The target was 30S ribosomal protein S17 from unclassified Mycoplasmatales.

Target sequence: MNQVFTGTVIGLKNAKTATVELVTNRLHDKYRKLIKSKKKIQAHNENHELQVGDRVIIKSSRPYSATKRFLVIEKVKSAIPRGVVE

Starting minibinder sequence: SPEEDREMILTAIEEVAATARLVMRGEVTSQEFIDYLKMTAAQNAGISAEFAAMLRKRVRKLEAEENPSDELYERILQVLKDFRDDLLANQ

Computed backbone of the complex, before any changes:
Amino acid sequence: MNQVFTGTVIGLKNAKTATVELVTNRLHDKYRKLIKSKKKIQAHNENHELQVGDRVIIKSSRPYSATKRFLVIEKVKSAIPRGVVE
Amino acid sequence: SPEEDREMILTAIEEVAATARLVMRGEVTSQEFIDYLKMTAAQNAGISAEFAAMLRKRVRKLEAEENPSDELYERILQVLKDFRDDLLANQ
């Protein structure tokens, strides 16, 4: 089962590995309380220029290593505009 | 807070739109997108019932076709733009 998620880059171990934070909201209907759950995963980054704070789309994949089971497929929103940094 | 809820919905809109474009480029399958929409609707239902209902309507239209055409994905992009514009107009 392949799943697509979006999340925030919170760490860059190296050019090929991004640590991505997934935030989910779950409504617990007994108290109308929104419960936020955060999960950190490692994703393989083949060819995207990523910075901490970037929003990315990831897709589940075959394991790249024991802990790296997702692939970054798109950068959606940059933390810093590209023209400013370069 | 209401400001945080609005920003979460605006962010979800951008991400759904980007994912729809990935479907049209062949990088995400229609089933993967449908599952993504269902998850996104569930995650945001407590923040905006209208947003969740809109996404679920798109799911039903996609599921009604064996091989959804690009026209359906373009329609999703337009519906998302309209929702975003309405949301920003009411701030």

All structures and outcomes described here were predicted by computation, and none was tested experimentally.

The first mutant combined E14V and Y36S in the binder and was computed to be strongly unfavorable. Y36, on helix 2, had lain against target strand residues V4, F5 and T6, whereas serine only grazed V4. Position 14, on helix 1, touched the target lightly with either side chain. The binder shifted, and its E15 lost a hydrogen bond to target T6. Removal of the aromatic ring was a plausible cause, although the mutations were not separated.

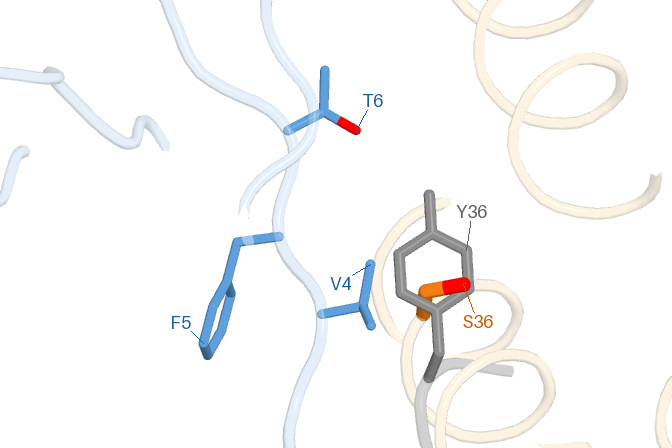
Y36S beside target V4, F5 and T6, with the old side chain in gray, the new one in orange and target residues in blue. These views use one predicted model apiece and draw its polar contacts as dashes; only those that persist from model to model count as bonds in the text.

A18N, on helix 1 of the starting sequence, made the modelled interaction much weaker. Alanine had sat in light contact with target I57 and V76, and asparagine only brushed these and the neighboring K75 and K77. The contacts did not explain so large an effect, though a bigger, polar amide may have been poorly suited to this hydrophobic patch.

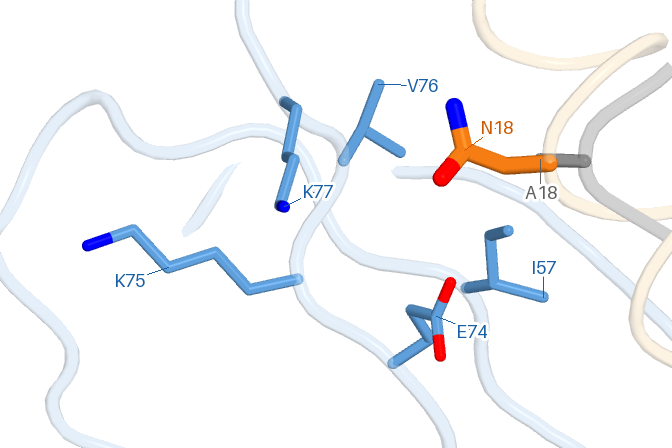
A18N with target I57 and E74 through K77.

Y36H alone was expected to give a much weaker binder than the starting sequence. The mutant could not be placed reliably on the target, so its contacts were unknown. Histidine is smaller and more polar than tyrosine, and probably could not replace its packing across target V4, F5 and T6.

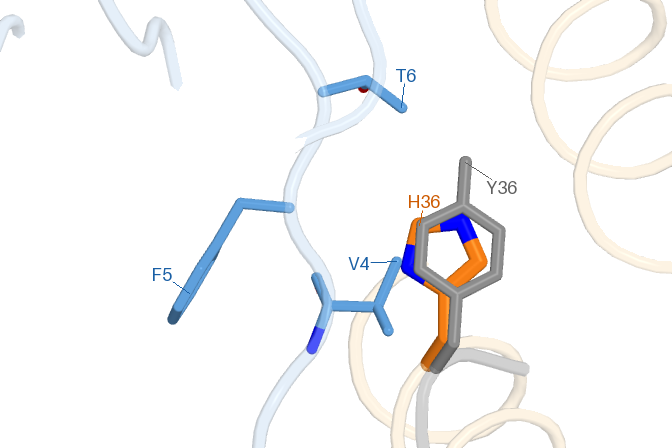
Y36H with target V4, F5 and T6.

E15D, on helix 1, was computed to be favorable, and this mutant became the parent sequence. Aspartate kept the hydrogen bond to target T6 and the salt bridge with target R55, while giving up glutamate's packing against target V76. Elsewhere, binder T11 came to rest against R55, and binder Y36 gained a hydrogen bond to T6. The shorter acid may have let both helices settle more snugly on the target strands while preserving the charge pair.

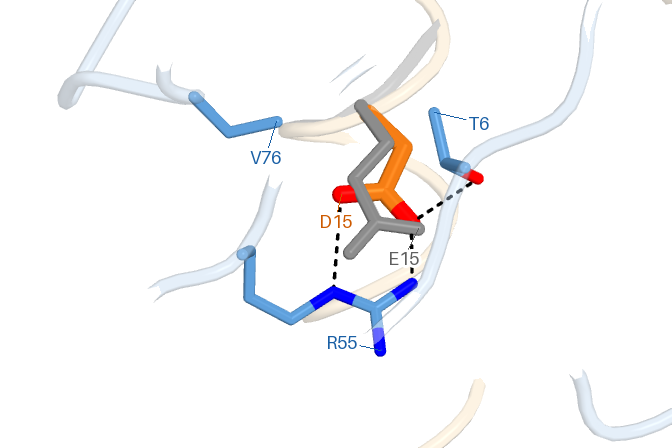
E15D with target T6, R55 and V76, the earlier binder superimposed on the mutant's pose.

With E14Y and L22R, both on helix 1, the modelled interaction became much weaker. In the parent sequence, E14 hydrogen-bonded to the backbone of target A79, and L22 packed against target I57, I73 and E74. No dependable binding mode emerged for the mutant. Placing a charged arginine against the isoleucines could have been costly, but a contribution from E14Y could not be excluded.

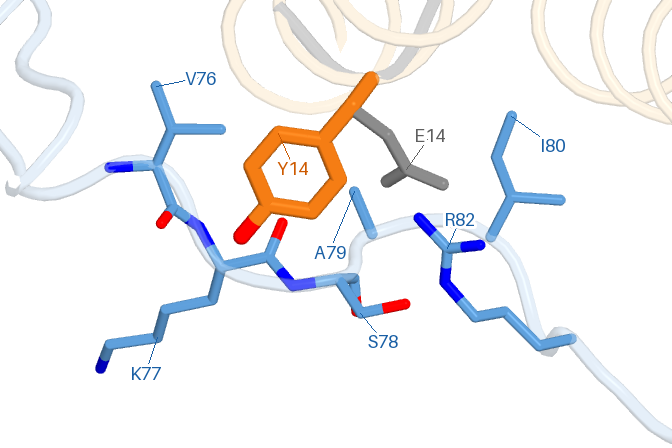
E14Y superimposed on the parent's pose, with target V76 through I80 and R82.

T11V on helix 1 and D35P on helix 2 were together computed to be neutral and were not retained. Valine, similar in shape to threonine, packed against target R55 as before, suggesting that the hydroxyl was dispensable. D35 had only grazed target M1, and proline made no persistent contact. Binder V28 also lost its packing against target V4, without an evident net cost.

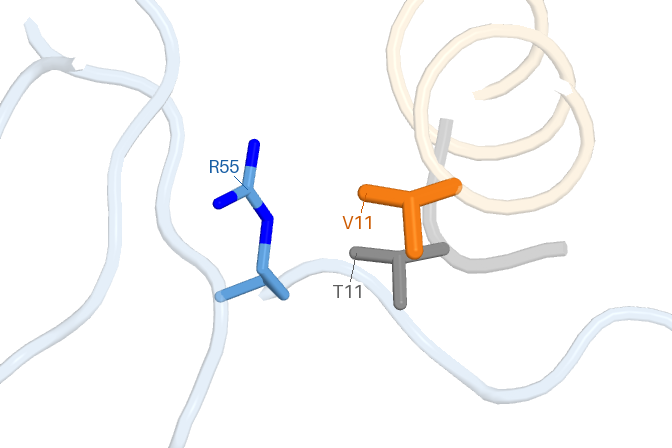
T11V beside target R55.

E27K, in the loop after helix 1, left the modelled interaction essentially unchanged and was not carried forward. Both residues hydrogen-bonded to target K59 through their own backbone, which probably explained why the side chain's charge could be reversed.

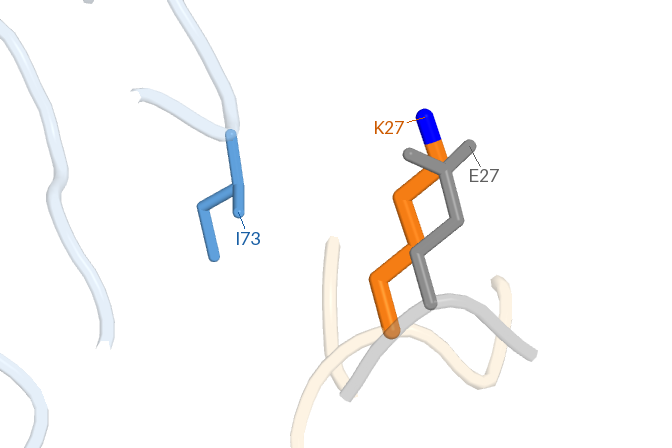
E27K near target I73.

The mutant carrying D15E and R84K was expected to be a weaker binder than the parent sequence. Glutamate regained its contact with target V76, but the binder moved, losing the packing of its T11 against target R55 and the hydrogen bond from its Y36 to target T6. On helix 4, R84 had packed against target I80 and hydrogen-bonded to the backbone of I80 and P81, whereas lysine held no stable contact. The earlier E15D result implicated the longer acid, and R84K may have added to the cost.

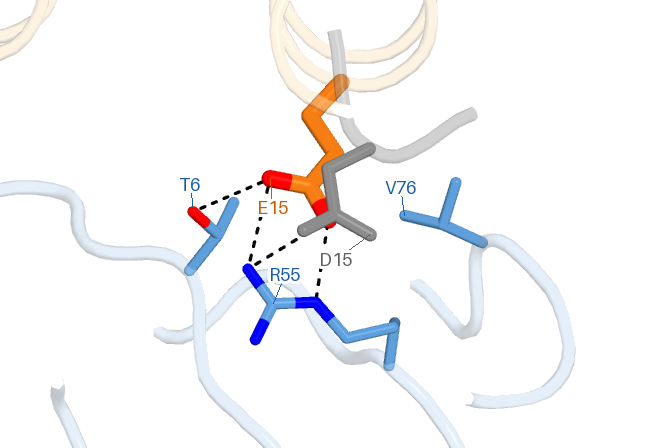
D15E with target T6, R55 and V76.

G46P, on helix 2, was expected neither to help nor to hurt, and the parent sequence was kept. Glycine had made no lasting contact, while proline and the adjacent binder I47 both packed against target L34. This added hydrophobic contact brought no computed benefit, for reasons the contacts did not reveal.

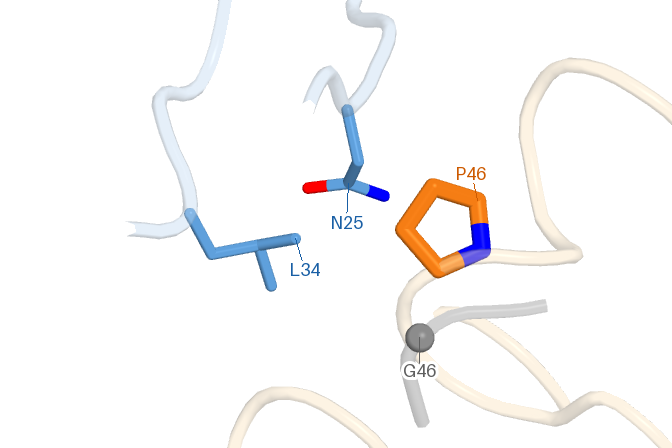
G46P with target N25 and L34.

D15Y together with K81W was computed to be unfavorable. Tyrosine lay against target T6, R55 and V76 and hydrogen-bonded to the backbone of target G7, but lacked aspartate's salt bridge with R55 and hydrogen bond to T6. On helix 4, tryptophan did not maintain the packing of K81 against target I80. As the binder shifted, its T11 gained a hydrogen bond to R55 and its Y36 lost packing against target F5. Extra bulk may have been a poor substitute for the charge pair, though neither mutation was examined alone.

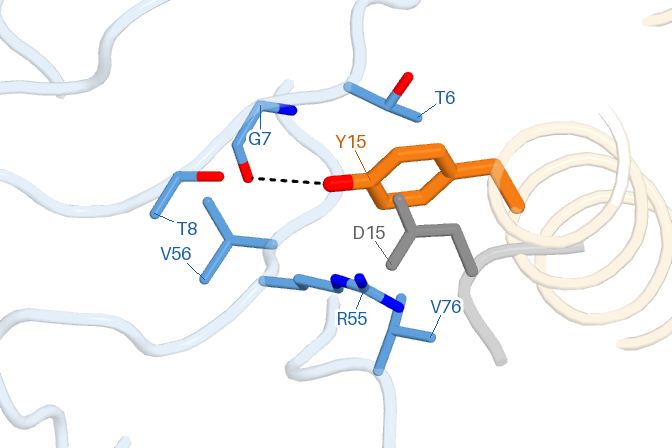
D15Y with target T6, G7, R55 and V76.

E14K and R25M, both on helix 1, were expected to hurt severely. The parent's E14 had hydrogen-bonded to the backbone of target A79, and its R25 had formed a salt bridge with target E74. The mutant's position on the target was too uncertain to assign contacts. Methionine cannot form that salt bridge, and lysine at position 14 might have been repelled by target K77, so either mutation could have been responsible.

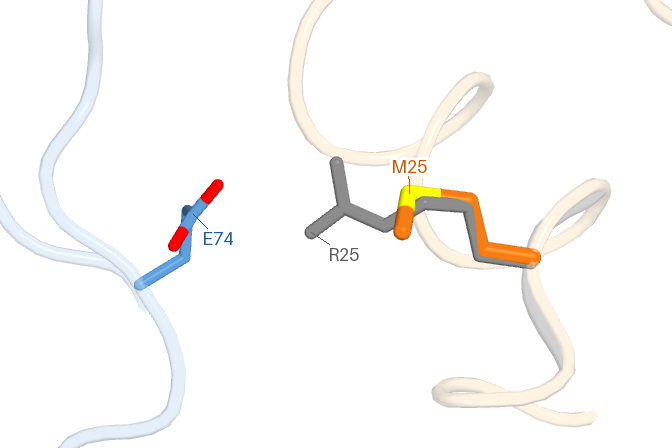
R25M superimposed on the parent's pose, beside target E74.

The modelled interaction stayed about the same with A17V and R21K on helix 1, and neither was adopted. A17 had packed against target I80 and R21 had hydrogen-bonded to the backbone of target A79, but neither replacement engaged the target consistently. Meanwhile, binder M8 and I47 gained packing against target N25, and I47 also met target L34. Either the lost contacts with the target's C-terminal segment mattered little or the new ones offset them.

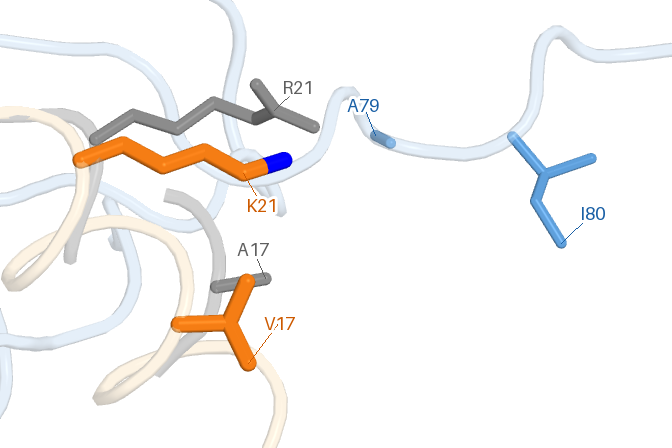
A17V and R21K with target A79 and I80.

E32M, on helix 2, was computed to be neutral and was not kept. Glutamate had packed against target N2 and formed a salt bridge with target K59, whereas methionine lay along target N2, Q3, V4 and K59. Broader packing by the flexible, nonpolar side chain apparently made up for the missing charge pair.

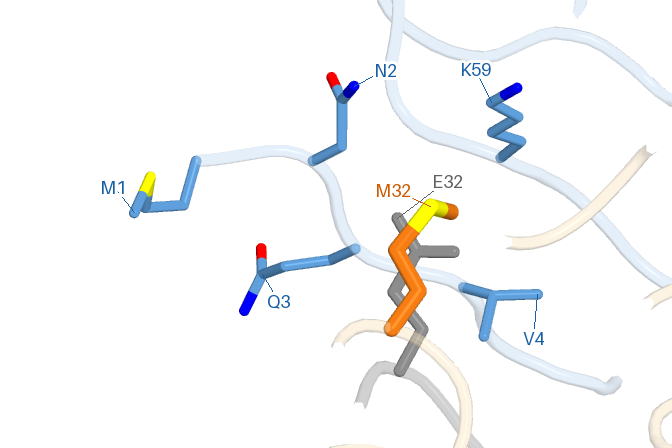
E32M with target M1 through V4 and K59.

The binder mutations Q43N and E74Q made the modelled interaction stronger, and both passed into the parent sequence. On helix 2, Q43 had only skimmed target V23, T24 and N25, while the shorter asparagine packed against T24. Binder position 74, on helix 4, had no persistent target contact before or after. On helix 1, E14 gained a salt bridge with target K77, and D15 added packing against target R55. A closer fit at position 43 was the more direct explanation, but an indirect effect of removing the charge at position 74 remained possible.

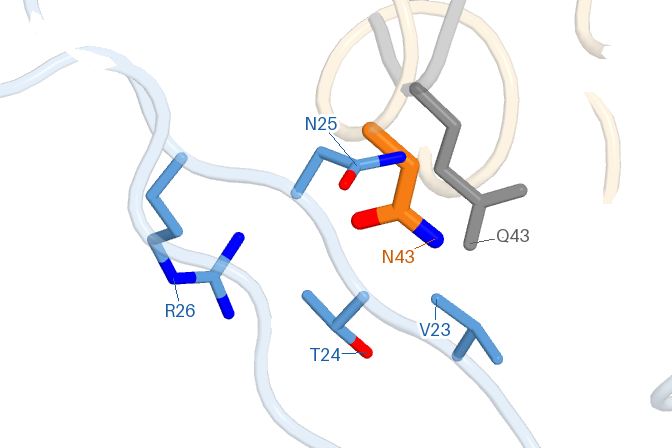
Q43N with target V23, T24, N25 and R26.

T19V, on helix 1, was expected to bind about as well as the new parent sequence and was not retained. Threonine had lightly touched target V4, T6 and I57, and valine packed more fully against I57. A methyl in place of the hydroxyl suited that nonpolar neighbor, but the gain was perhaps too small to matter.

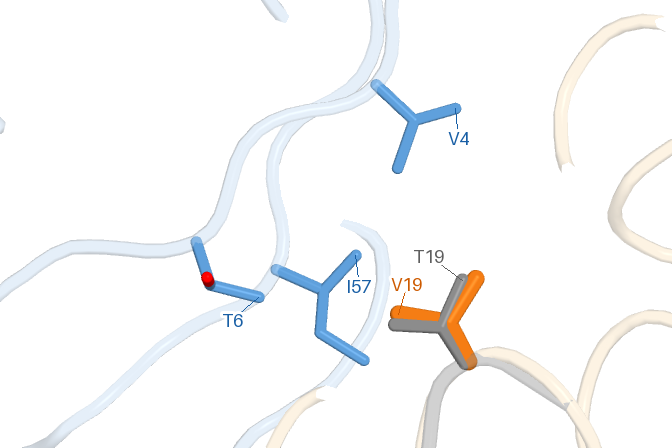
T19V with target V4, T6 and I57.

Combining V16A on helix 1 with E27I in the following loop had no appreciable effect on the modelled interaction, so the parent sequence stood. Position 16 made no sustained target contact in either form. Isoleucine preserved the main-chain hydrogen bond from position 27 to target K59, as lysine had, again suggesting that this side chain mattered little.

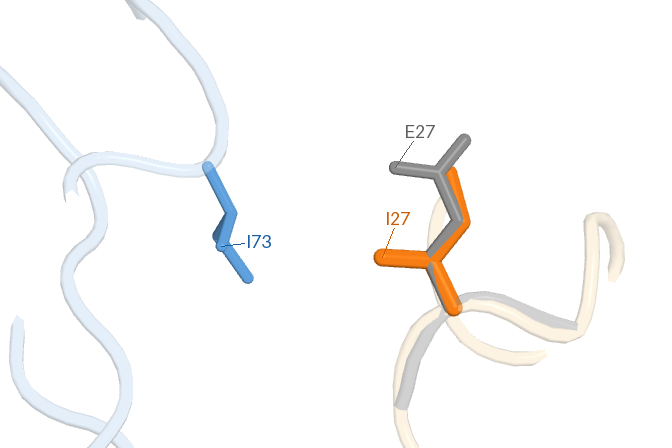
E27I near target I73.

A42D, on helix 2, was computed to be neutral and was not adopted. Alanine and aspartate each made only glancing contact with target N25. The position probably lay far enough toward the rim of the interface for the added charge to remain solvated.

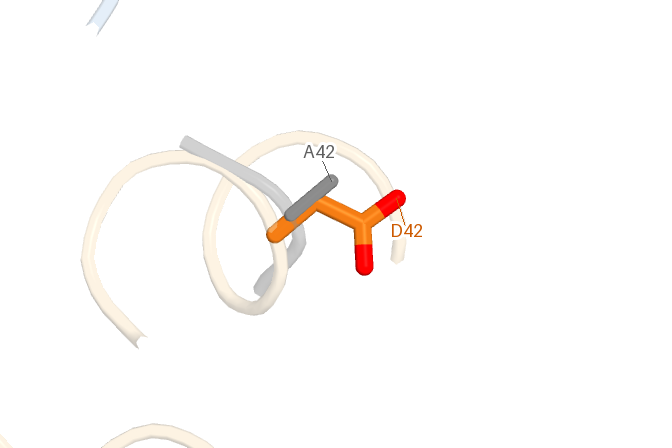
A42D, with no target residue close enough to be drawn.

D15Q with G46Y was expected to give a much weaker binder. Glutamine kept the hydrogen bond to target T6 and reached target V76, but lost both the salt bridge and the packing with target R55. On helix 2, tyrosine packed against target L27 and L34, which glycine had scarcely touched. Binder E14 lost its salt bridge with target K77, and binder A18 and Y36 lost their packing against target V76 and F5, respectively. A penalty for a longer, uncharged residue at position 15 was consistent with the other mutants there, although G46Y may also have disturbed the fit.

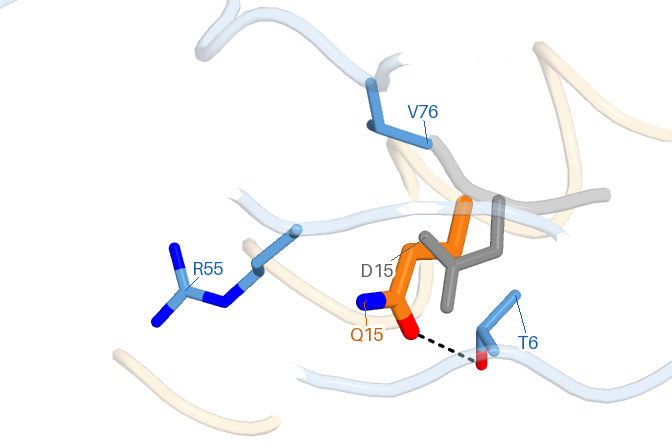
D15Q with target T6, R55 and V76.

The best design overall carried E15D, Q43N and E74Q and was expected to be a much stronger binder than the starting sequence.

Final sequence: SPEEDREMILTAIEDVAATARLVMRGEVTSQEFIDYLKMTAANNAGISAEFAAMLRKRVRKLEAEENPSDELYQRILQVLKDFRDDLLANQ

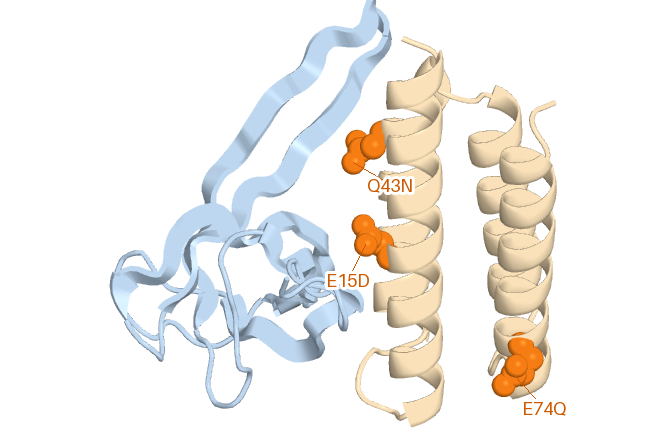
The final complex, with the target in pale blue, the binder in pale orange and side chains that differ from the start as orange spheres.

Taken together, the predictions favored a binder that laid helices 1 and 2 across the target's strands, combining hydrophobic packing with complementary charges. The clearest preferences were for a short acid at binder position 15, pairing with target R55 and hydrogen-bonding to T6; a tyrosine at position 36, covering target V4, F5 and T6; and a small nonpolar residue at position 18, against target V76. Paired mutations gave less direct support for a hydrophobic L22 against target I57 and I73, a basic R25 opposite target E74, an acidic E14 opposite target K77, and a compact N43 against target T24. Binder T11, V28, M39 and I47 added packing against target R55, V4, F5 and L34, respectively. Near target K59, binder position 32 accepted either glutamate or methionine, and position 27, which bonded through its backbone, tolerated very different side chains.

The predictions disfavored histidine at binder position 36, asparagine at position 18 and longer side chains at position 15, as well as the double mutants that put serine at position 36 or changed E14 along with L22 or R25. Extra hydrophobic contact at positions 19, 32 or 46 brought no computed gain by itself. What the predictions favored was a close fit around target T6 and R55, with the surrounding packing and the salt bridges of helix 1 left intact.